Stepwise substitutions in a 72-residue minibinder against a bacterial DUF309 domain-containing protein

The target is a DUF309 domain-containing protein from Bacteria; the sequence used may be one domain of it.

Target sequence: MENDCREKPPSKLLEGIGQFNRGDYYDCHETLEEIWMHEQGKIRDFYKGILQIGVAVYHAKRSNLKGALRLVSSGMELLSHFSPECMGIDVAHLLQSAGRFREELNELASDPGLSLRAIPVIRFIE

Starting minibinder sequence: MSEEEYERRMKAYSRARMALYDVKLELADLIDRRAEAEGGTPEAKARAKRELAELDELFDETLVEMYKLAQQ

Backbone model:
Amino acid sequence: MENDCREKPPSKLLEGIGQFNRGDYYDCHETLEEIWMHEQGKIRDFYKGILQIGVAVYHAKRSNLKGALRLVSSGMELLSHFSPECMGIDVAHLLQSAGRFREELNELASDPGLSLRAIPVIRFIE
Amino acid sequence: MSEEEYERRMKAYSRARMALYDVKLELADLIDRRAEAEGGTPEAKARAKRELAELDELFDETLVEMYKLAQQ
Repeated sequence: MENDCREKPPSKLLEGIGQFNRGDYYDCHETLEEIWMHEQGKIRDFYKGILQIGVAVYHAKRSNLKGALRLVSSGMELLSHFSPECMGIDVAHLLQSAGRFREELNELASDPGLSLRAIPVIRFIE
Repeated sequence: MSEEEYERRMKAYSRARMALYDVKLELADLIDRRAEAEGGTPEAKARAKRELAELDELFDETLVEMYKLAQQ
């Protein structure tokens, strides 16, 4: 599938990624939704996938583990179509990071005394 | 519309969007629980999958309409 993945990342995407990596998930969702709102085609799912992982972390920090599990799984499904790389972003790594986060959510559901430690990280291809 | 008014409207839209995520997640849970109550058969799971896809589409459509409203 030749698509927008070979395009330069829009500046708003880079801004959203920075917010994501700083833990500003509320701001990240605002930023990424804005580009999602004005986009057409399959690349919308790329933005939506990233956004959903961020919202998943937001909900996990608010003790909504079931909601977080649903969102991270949905986001990973969307991003799977853009692996291994899209717009200079290492999607394969993001999927692995989100997968570790999902595993921890399942562990937290079984042992509520555990703290959330496996936070997803977005990295660029070098 | 002033820049201050635009920002206020977009912040209100953002708050509503996050509240809609809560609603979507509750409805998704209801759909899954119903499939379990029906015995988790292949037919019940297929129906739940369709309903979850429809919910996701409705959620996205609602966000688009809310965004348009916030920009008026």

All structures described here, and every gain, loss or absence of change, are computed estimates rather than measurements.

The first step tests Arg17→Met/Leu63→Phe on the starting design, and the pair is computed to be neutral, so the incumbent stays as it is. Arg17, on the binder's first helix, hydrogen-bonds to target His29, forms a salt bridge with target Glu33 and packs against His29, Glu33 and Leu51. Met17 keeps contact with Glu33 and adds Met37, but it has no charge to pair with the glutamate. On the second helix, residue 63 touches the target only lightly before and after, with Phe63 near Trp36 and Met37. A plausible reading is that new nonpolar contact offsets the lost charge pairing, though the two effects cannot be separated here.

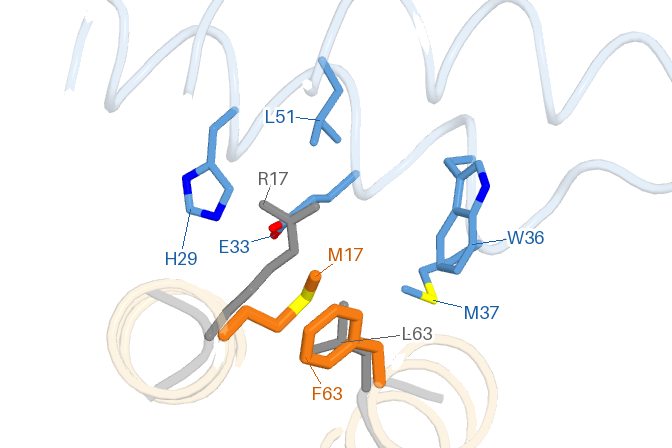
Close-up of Arg17→Met/Leu63→Phe, with the old side chains in gray, the new ones in orange and target residues His29, Glu33, Trp36, Met37 and Leu51 in blue. Throughout, dashed lines are the polar contacts of just the one model drawn; a bond that most other predictions lack is treated as absent in the text.

The next step is Met18→Phe, on the first helix. It is predicted to strengthen binding, and Phe18 is carried forward. Both side chains pack on the same three target residues, Tyr26, His29 and Tyr58, so the list of neighbors does not explain the gain. Since all three neighbors are aromatic, the likely benefit is that a flat aromatic ring suits this pocket better than methionine's flexible chain. Binder Ser14 also gains contact with Tyr26.

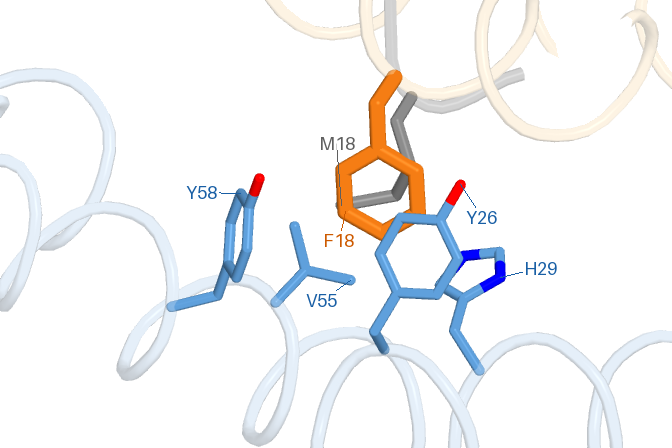
Close-up of Met18→Phe with target residues Tyr26, His29, Val55 and Tyr58.

Asp60→Glu/Ala70→Gly follows, with both substitutions on the second helix. The modelled interaction gets stronger, and the pair enters the incumbent. Asp60 packs on target Trp36 and forms a salt bridge with Lys48; Glu60 keeps both contacts and adds a salt bridge with Arg44. Glutamate is longer than aspartate by one carbon and carries the same charge, which probably helps it serve two basic residues. Position 70 has no steady target contact with either residue, so its share is unknown. Elsewhere, binder Lys11 now pairs with target Glu30, while binder Tyr13 loses its contacts with Glu33.

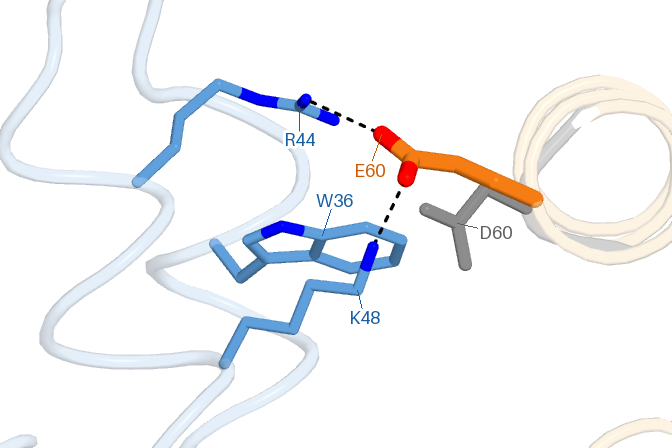
Close-up of Asp60→Glu with target residues Trp36, Arg44 and Lys48.

Arg17→Tyr/Tyr21→Gln changes two first-helix positions and is predicted to weaken binding by a large margin; the incumbent is kept. Arg17 here packs on Glu33 and forms a salt bridge with it. Tyr17 instead packs on His29, Leu51 and Val55, giving up the charge pair. Tyr21 packs on His29, Val55 and Leu71, whereas Gln21 reaches only Leu71. Glutamine is polar and lacks an aromatic ring, so it is probably a poor substitute beside these residues, but the step does not show which substitution costs more.

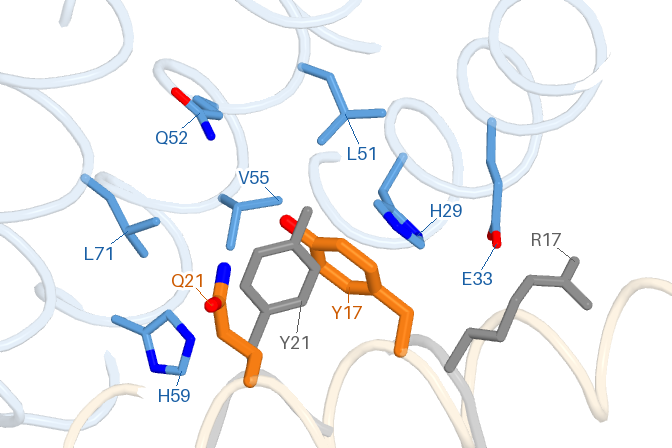
Close-up of Arg17→Tyr/Tyr21→Gln with target residues His29, Glu33, Leu51, Gln52, Val55, His59 and Leu71.

Arg17→Tyr is then made alone. Predicted affinity again falls far, and the substitution is dropped. The incumbent's Arg17 has its salt bridge with Glu33; Tyr17 is not placed with confidence, so its contacts cannot be read. Tyrosine at 17 is therefore harmful by itself in this background, which leaves the cost of Gln21 in the previous step unresolved. Loss of the positive charge opposite Glu33 is a likely contributor, although the neutral result with Met17, in an earlier background and beside Phe63, warns against treating charge as the whole story.

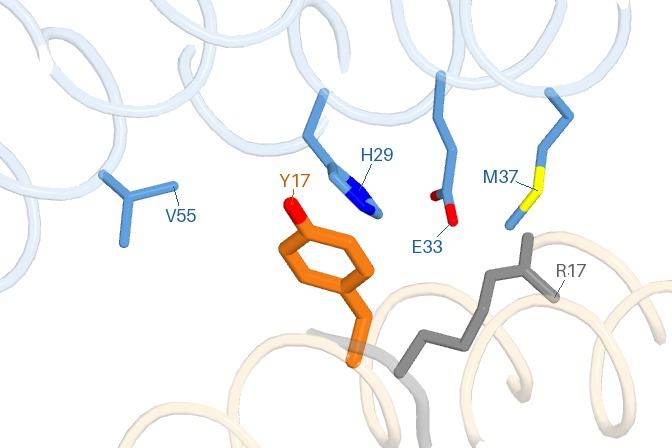
Close-up of Arg17→Tyr with target residues His29, Glu33, Met37 and Val55.

Arg17→Lys/Leu25→Ile, both on the first helix, is computed to be strongly unfavorable and is not adopted. Lys17 retains the positive charge, keeps its contacts with Glu33 and adds a salt bridge with Glu30. Leu25 packs on target His59, Gly67, Arg70 and Leu71, while Ile25 keeps only His59 and Gly67. The branched isoleucine has a different shape from leucine, and its reduced contact may account for part of the loss. Binder Lys11 also gives up its contacts with Glu30, and the pair cannot be split from this result.

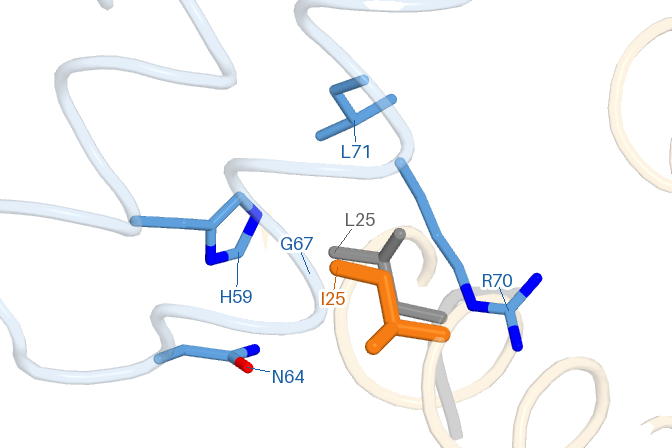
Close-up of Leu25→Ile with target residues His59, Asn64, Gly67, Arg70 and Leu71.

Tyr67→Val lies near the end of the second helix. It is predicted to diminish binding, and Tyr67 remains. The tyrosine hydrogen-bonds to target Glu34 and packs on Glu34, Met37 and His38; valine keeps only Met37. Valine is smaller and has no hydroxyl group, which fits the narrower set of contacts. Packing by binder Arg17 on Glu33 and by Glu60 on Trp36 also disappears, so the damage is not confined to position 67.

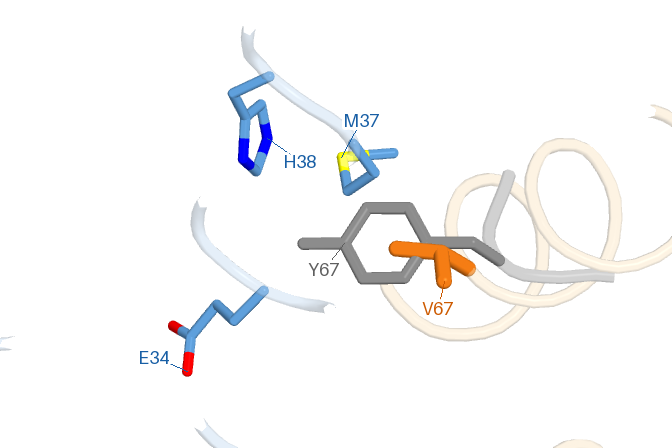
Close-up of Tyr67→Val with target residues Glu34, Met37 and His38.

With Lys11→Tyr/Phe18→Ile, again on the first helix, the modelled interaction gets much weaker, and neither substitution is retained. Lys11 packs on target Glu30 and forms a salt bridge with it, but Tyr11 makes no steady contact. Phe18 packs on Tyr26, His29, Val55 and Tyr58; Ile18 holds only the first two. The smaller, non-aromatic isoleucine probably fills the pocket less well, in keeping with the earlier gain from phenylalanine. Tyrosine also removes a positive charge from position 11, so the loss may have two sources.

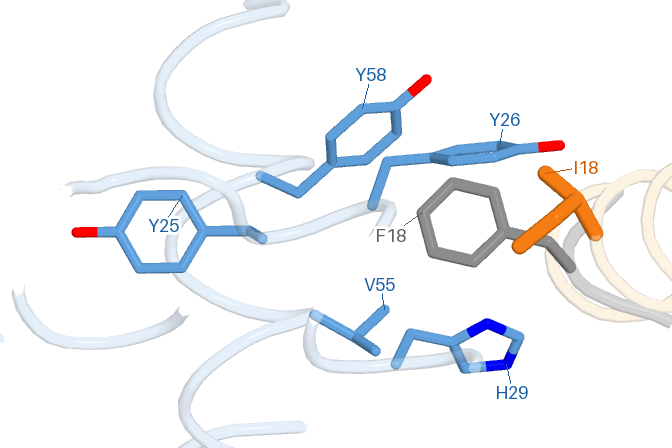
Close-up of Phe18→Ile with target residues Tyr25, Tyr26, His29, Val55 and Tyr58.

Arg17→Leu/Glu60→Ile replaces one charged residue on each helix, and predicted affinity falls sharply; the incumbent stands. Arg17 pairs with target Glu33, while Glu60 pairs with Arg44 and Lys48 and packs on Trp36. Neither replacement is placed confidently, so no new contacts can be described. What is certain is that leucine and isoleucine cannot form salt bridges. Losing charge at both sites is a reasonable explanation, without showing how the cost divides between them.

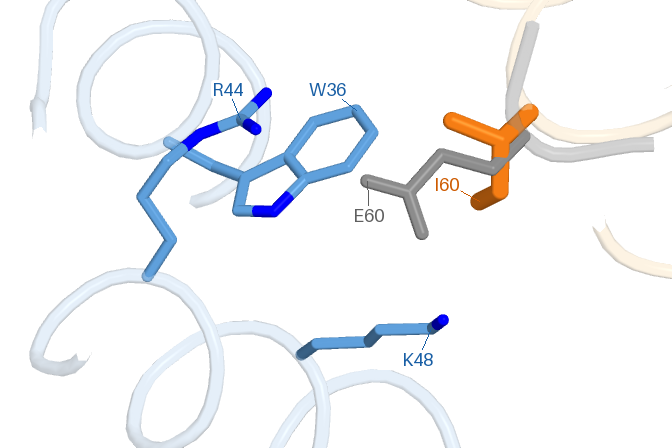
Close-up of Glu60→Ile with target residues Trp36, Arg44 and Lys48.

Lys11→Arg/Lys24→Arg keeps the charge at both first-helix positions, yet it is computed to be unfavorable, and the lysines stay. Lys11 packs on Glu30 and forms a salt bridge with it; Arg11 makes only slight contact with Tyr26 and Glu30. Lys24 has no steady target contact, and Arg24 comes only lightly against Leu71. The weaker pairing with Glu30 may matter, and arginine's bulkier head group may fit less well at 11, but the pair leaves this open.

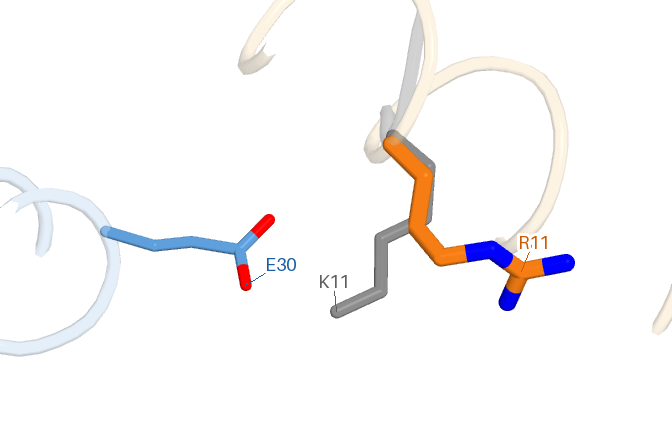
Close-up of Lys11→Arg with target residue Glu30.

Leu52→Ile, on the second helix, leaves predicted affinity essentially unchanged, and Leu52 is kept. Both residues touch target Arg70 only lightly, and they are similar in size and equally nonpolar, so a neutral result is unsurprising. Tyr67 loses its packing on Glu34 in this model without a visible penalty.

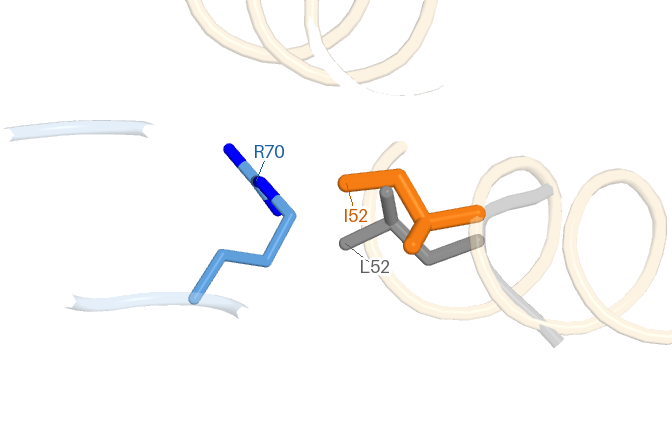
Close-up of Leu52→Ile with target residue Arg70.

Asp22→Ser/Val64→Tyr pairs a first-helix substitution with one on the second helix. It is predicted to weaken binding and is set aside. Residue 22 has only a marginal contact with target His59 in both forms, and residue 64 packs on Met37 in both, so the direct contacts say little. Elsewhere, Glu60 loses its salt bridge with Arg44, and Tyr67 loses its contacts with Glu34. The much larger tyrosine at 64 may disturb these neighbors, though removal of the negative charge at 22 could also contribute.

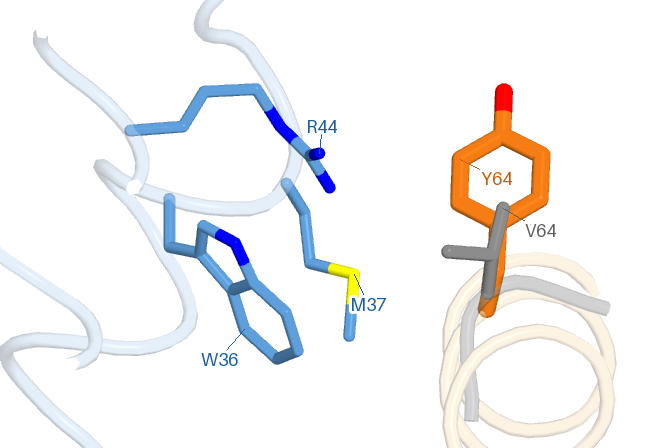
Close-up of Val64→Tyr with target residues Trp36, Met37 and Arg44.

Ser14→Leu/Asp22→Tyr, on the first helix, is predicted to diminish binding severely, and the incumbent is unchanged. Ser14 hydrogen-bonds to target Tyr26 and Glu30 and packs on Glu30, while Asp22 only grazes His59. Neither new side chain has a confident placement. Leucine's side chain cannot hydrogen-bond, so loss of the polar contacts at 14 is a plausible cause; the share due to Tyr22 is unknown.

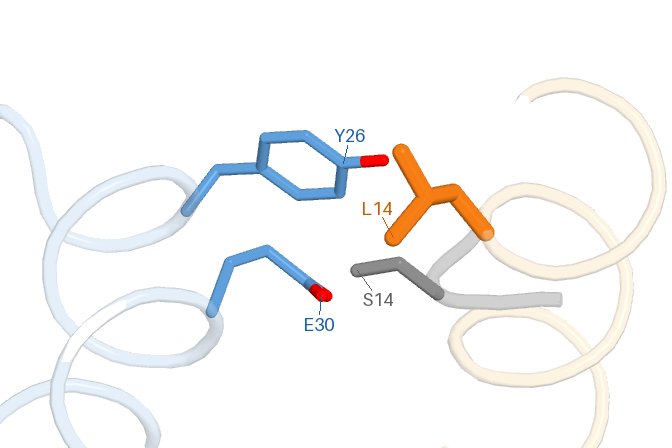
Close-up of Ser14→Leu with target residues Tyr26 and Glu30.

Leu25→Phe is made alone and is computed to be highly unfavorable, so Leu25 remains. Leucine packs on His59, Gly67, Arg70 and Leu71; phenylalanine keeps all but Arg70. This modest local change hardly accounts for so large a drop. Phenylalanine's greater bulk may fit poorly here, and binder Lys11 and Tyr67 also lose contacts with Glu30 and Glu34, respectively. A new salt bridge between binder Asp29 and target Arg70 does not compensate.

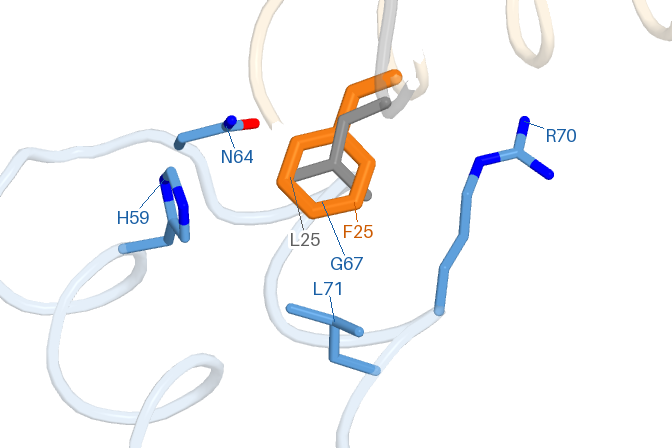
Close-up of Leu25→Phe with target residues His59, Asn64, Gly67, Arg70 and Leu71.

With Arg15→Asp/Asp32→Trp, two first-helix charges are altered, and the modelled interaction becomes far weaker; neither is carried forward. Arg15 packs on target Tyr26, and its backbone hydrogen-bonds there. Asp15 keeps the backbone bond and adds one from its side chain, but no longer packs on the ring. Asp32 forms a salt bridge with target Arg70, whereas Trp32 touches that arginine only slightly. Tryptophan carries no charge, so the lost salt bridge is a likely part of the cost, with the contribution of Asp15 unresolved.

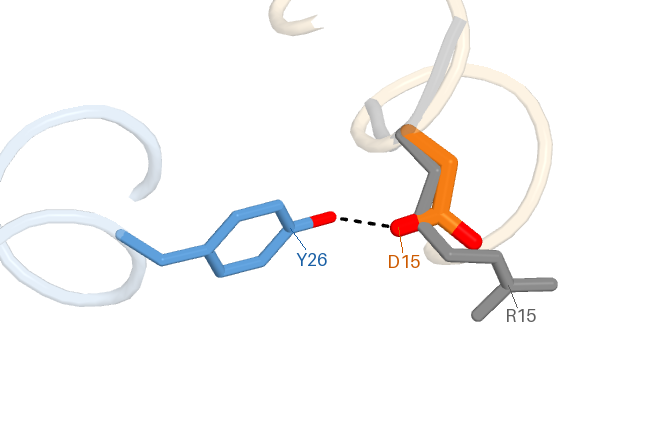
Close-up of Arg15→Asp with target residue Tyr26.

Leu63→Ile/Val64→Tyr affects adjacent residues on the second helix. Predicted affinity falls, and the incumbent is retained. Ile63 keeps Leu63's packing on Trp36 and adds Met37; Tyr64, like Val64, packs on Met37. The direct contacts therefore look no poorer. As in the other pair containing Tyr64, however, Glu60 loses Arg44, and Tyr67 loses its hydrogen bond to Glu34. Tyrosine's extra bulk is a plausible common cause, but no step tests it alone.

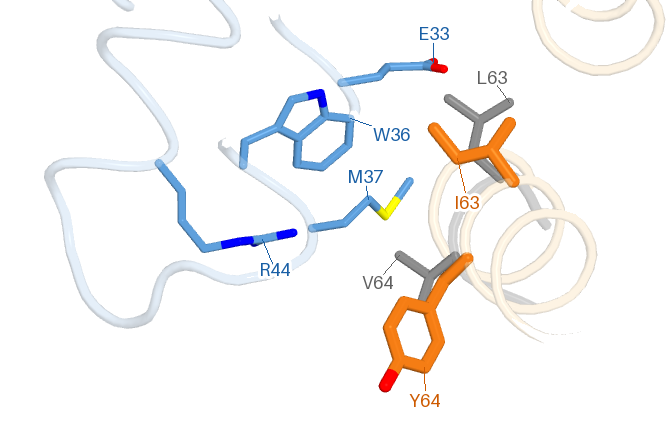
Close-up of Leu63→Ile/Val64→Tyr with target residues Glu33, Trp36, Met37 and Arg44.

Lys24→Tyr/Lys45→Leu changes one residue on each helix. It is predicted to boost binding, and both substitutions join the incumbent. Lys24 has no steady target contact, whereas Tyr24 packs on Arg70. An aromatic ring can sit favorably against an arginine, and removing a lysine also takes a like charge away from it. Position 45 makes no steady target contact in either form, so any effect of Leu45 is unexplained. Binder Tyr21 gains a hydrogen bond to His29 and Leu52 packs on Arg70, while Tyr67 loses its contacts with Glu34.

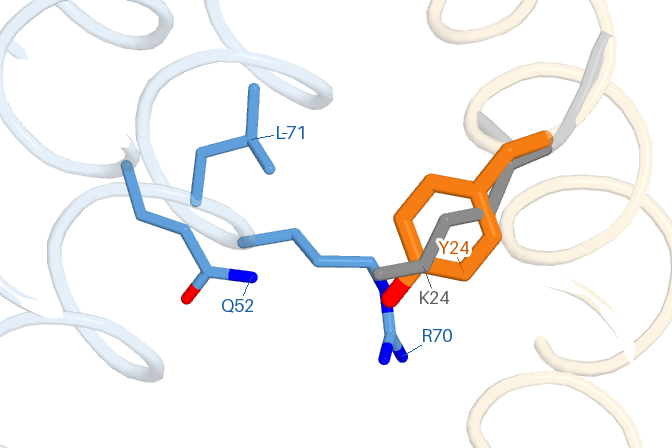
Close-up of Lys24→Tyr with target residues Gln52, Arg70 and Leu71.

Arg8→Ala/Glu57→Arg also spans both helices, and it is computed to make no real difference; the incumbent is left alone. None of the four side chains has a steady target contact. Even the reversal of charge at 57 has little predicted consequence, as might be expected away from the interface.

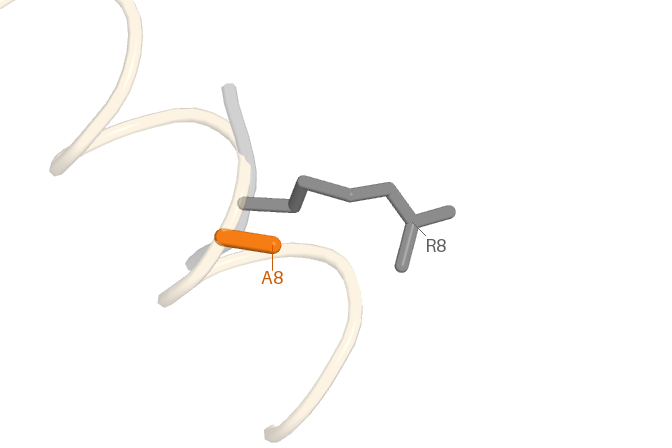
Close-up of Arg8→Ala, where no target residue is close enough to be drawn.

The best design overall is thus the incumbent carrying Met18→Phe, Lys24→Tyr, Lys45→Leu, Asp60→Glu and Ala70→Gly. Its predicted binding is far stronger than that of the starting design, and its interface is modelled with confidence.

Final minibinder sequence: MSEEEYERRMKAYSRARFALYDVYLELADLIDRRAEAEGGTPEALARAKRELAELDELFEETLVEMYKLGQQ

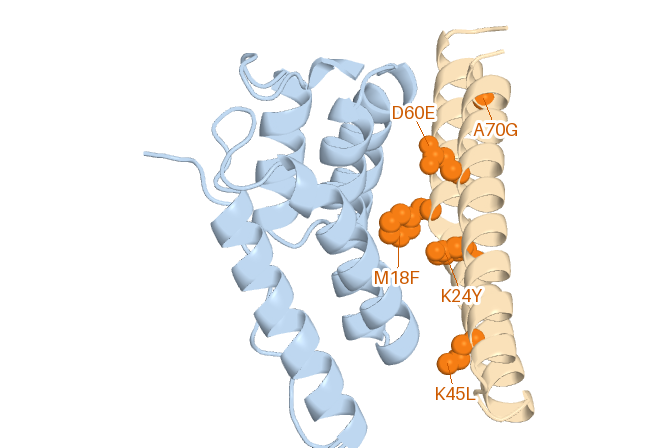
The whole final complex, with the target in pale blue, the binder in pale orange and the side chains that differ from the start shown as orange spheres.

For this target, the predictions favor a first helix that combines a nonpolar, partly aromatic face with well-placed charges. Position 18 favors phenylalanine against Tyr26, His29 and Tyr58: it improves on methionine, and the pair containing isoleucine does badly. Position 25 favors leucine against His59, Gly67, Arg70 and Leu71; phenylalanine alone is costly, and isoleucine fails in a pair. Tyrosine at 21 is worth keeping, as is tyrosine at 24 beside Arg70, though each rests on a paired test.

Charge should complement the target. Lysine at 11 faces Glu30, and both pairs that replace it lose predicted affinity. Arginine at 17 faces Glu33; tyrosine there is clearly unfavorable, lysine and leucine fail only in pairs, and methionine is neutral in an earlier pair. Aspartates at 29 and 32 sit opposite Lys66 and Arg70, and the one pair that removes Asp32 fares poorly. Small, polar serine at 14 suits Tyr26 and Glu30, with the same caution about pairing.

On the second helix, glutamate at 60 is favored for reaching Arg44 and Lys48 while packing on Trp36. Tyrosine at 67 is better than valine, but its contact with Glu34 seems dispensable, since the final design lacks it. Valine at 64 is the safer choice over tyrosine, while position 52 accepts either leucine or isoleucine. The main things to avoid are uncharged residues where salt bridges form, poorly fitting replacements at 18 and 25, and the assumption that preserving charge alone preserves predicted binding.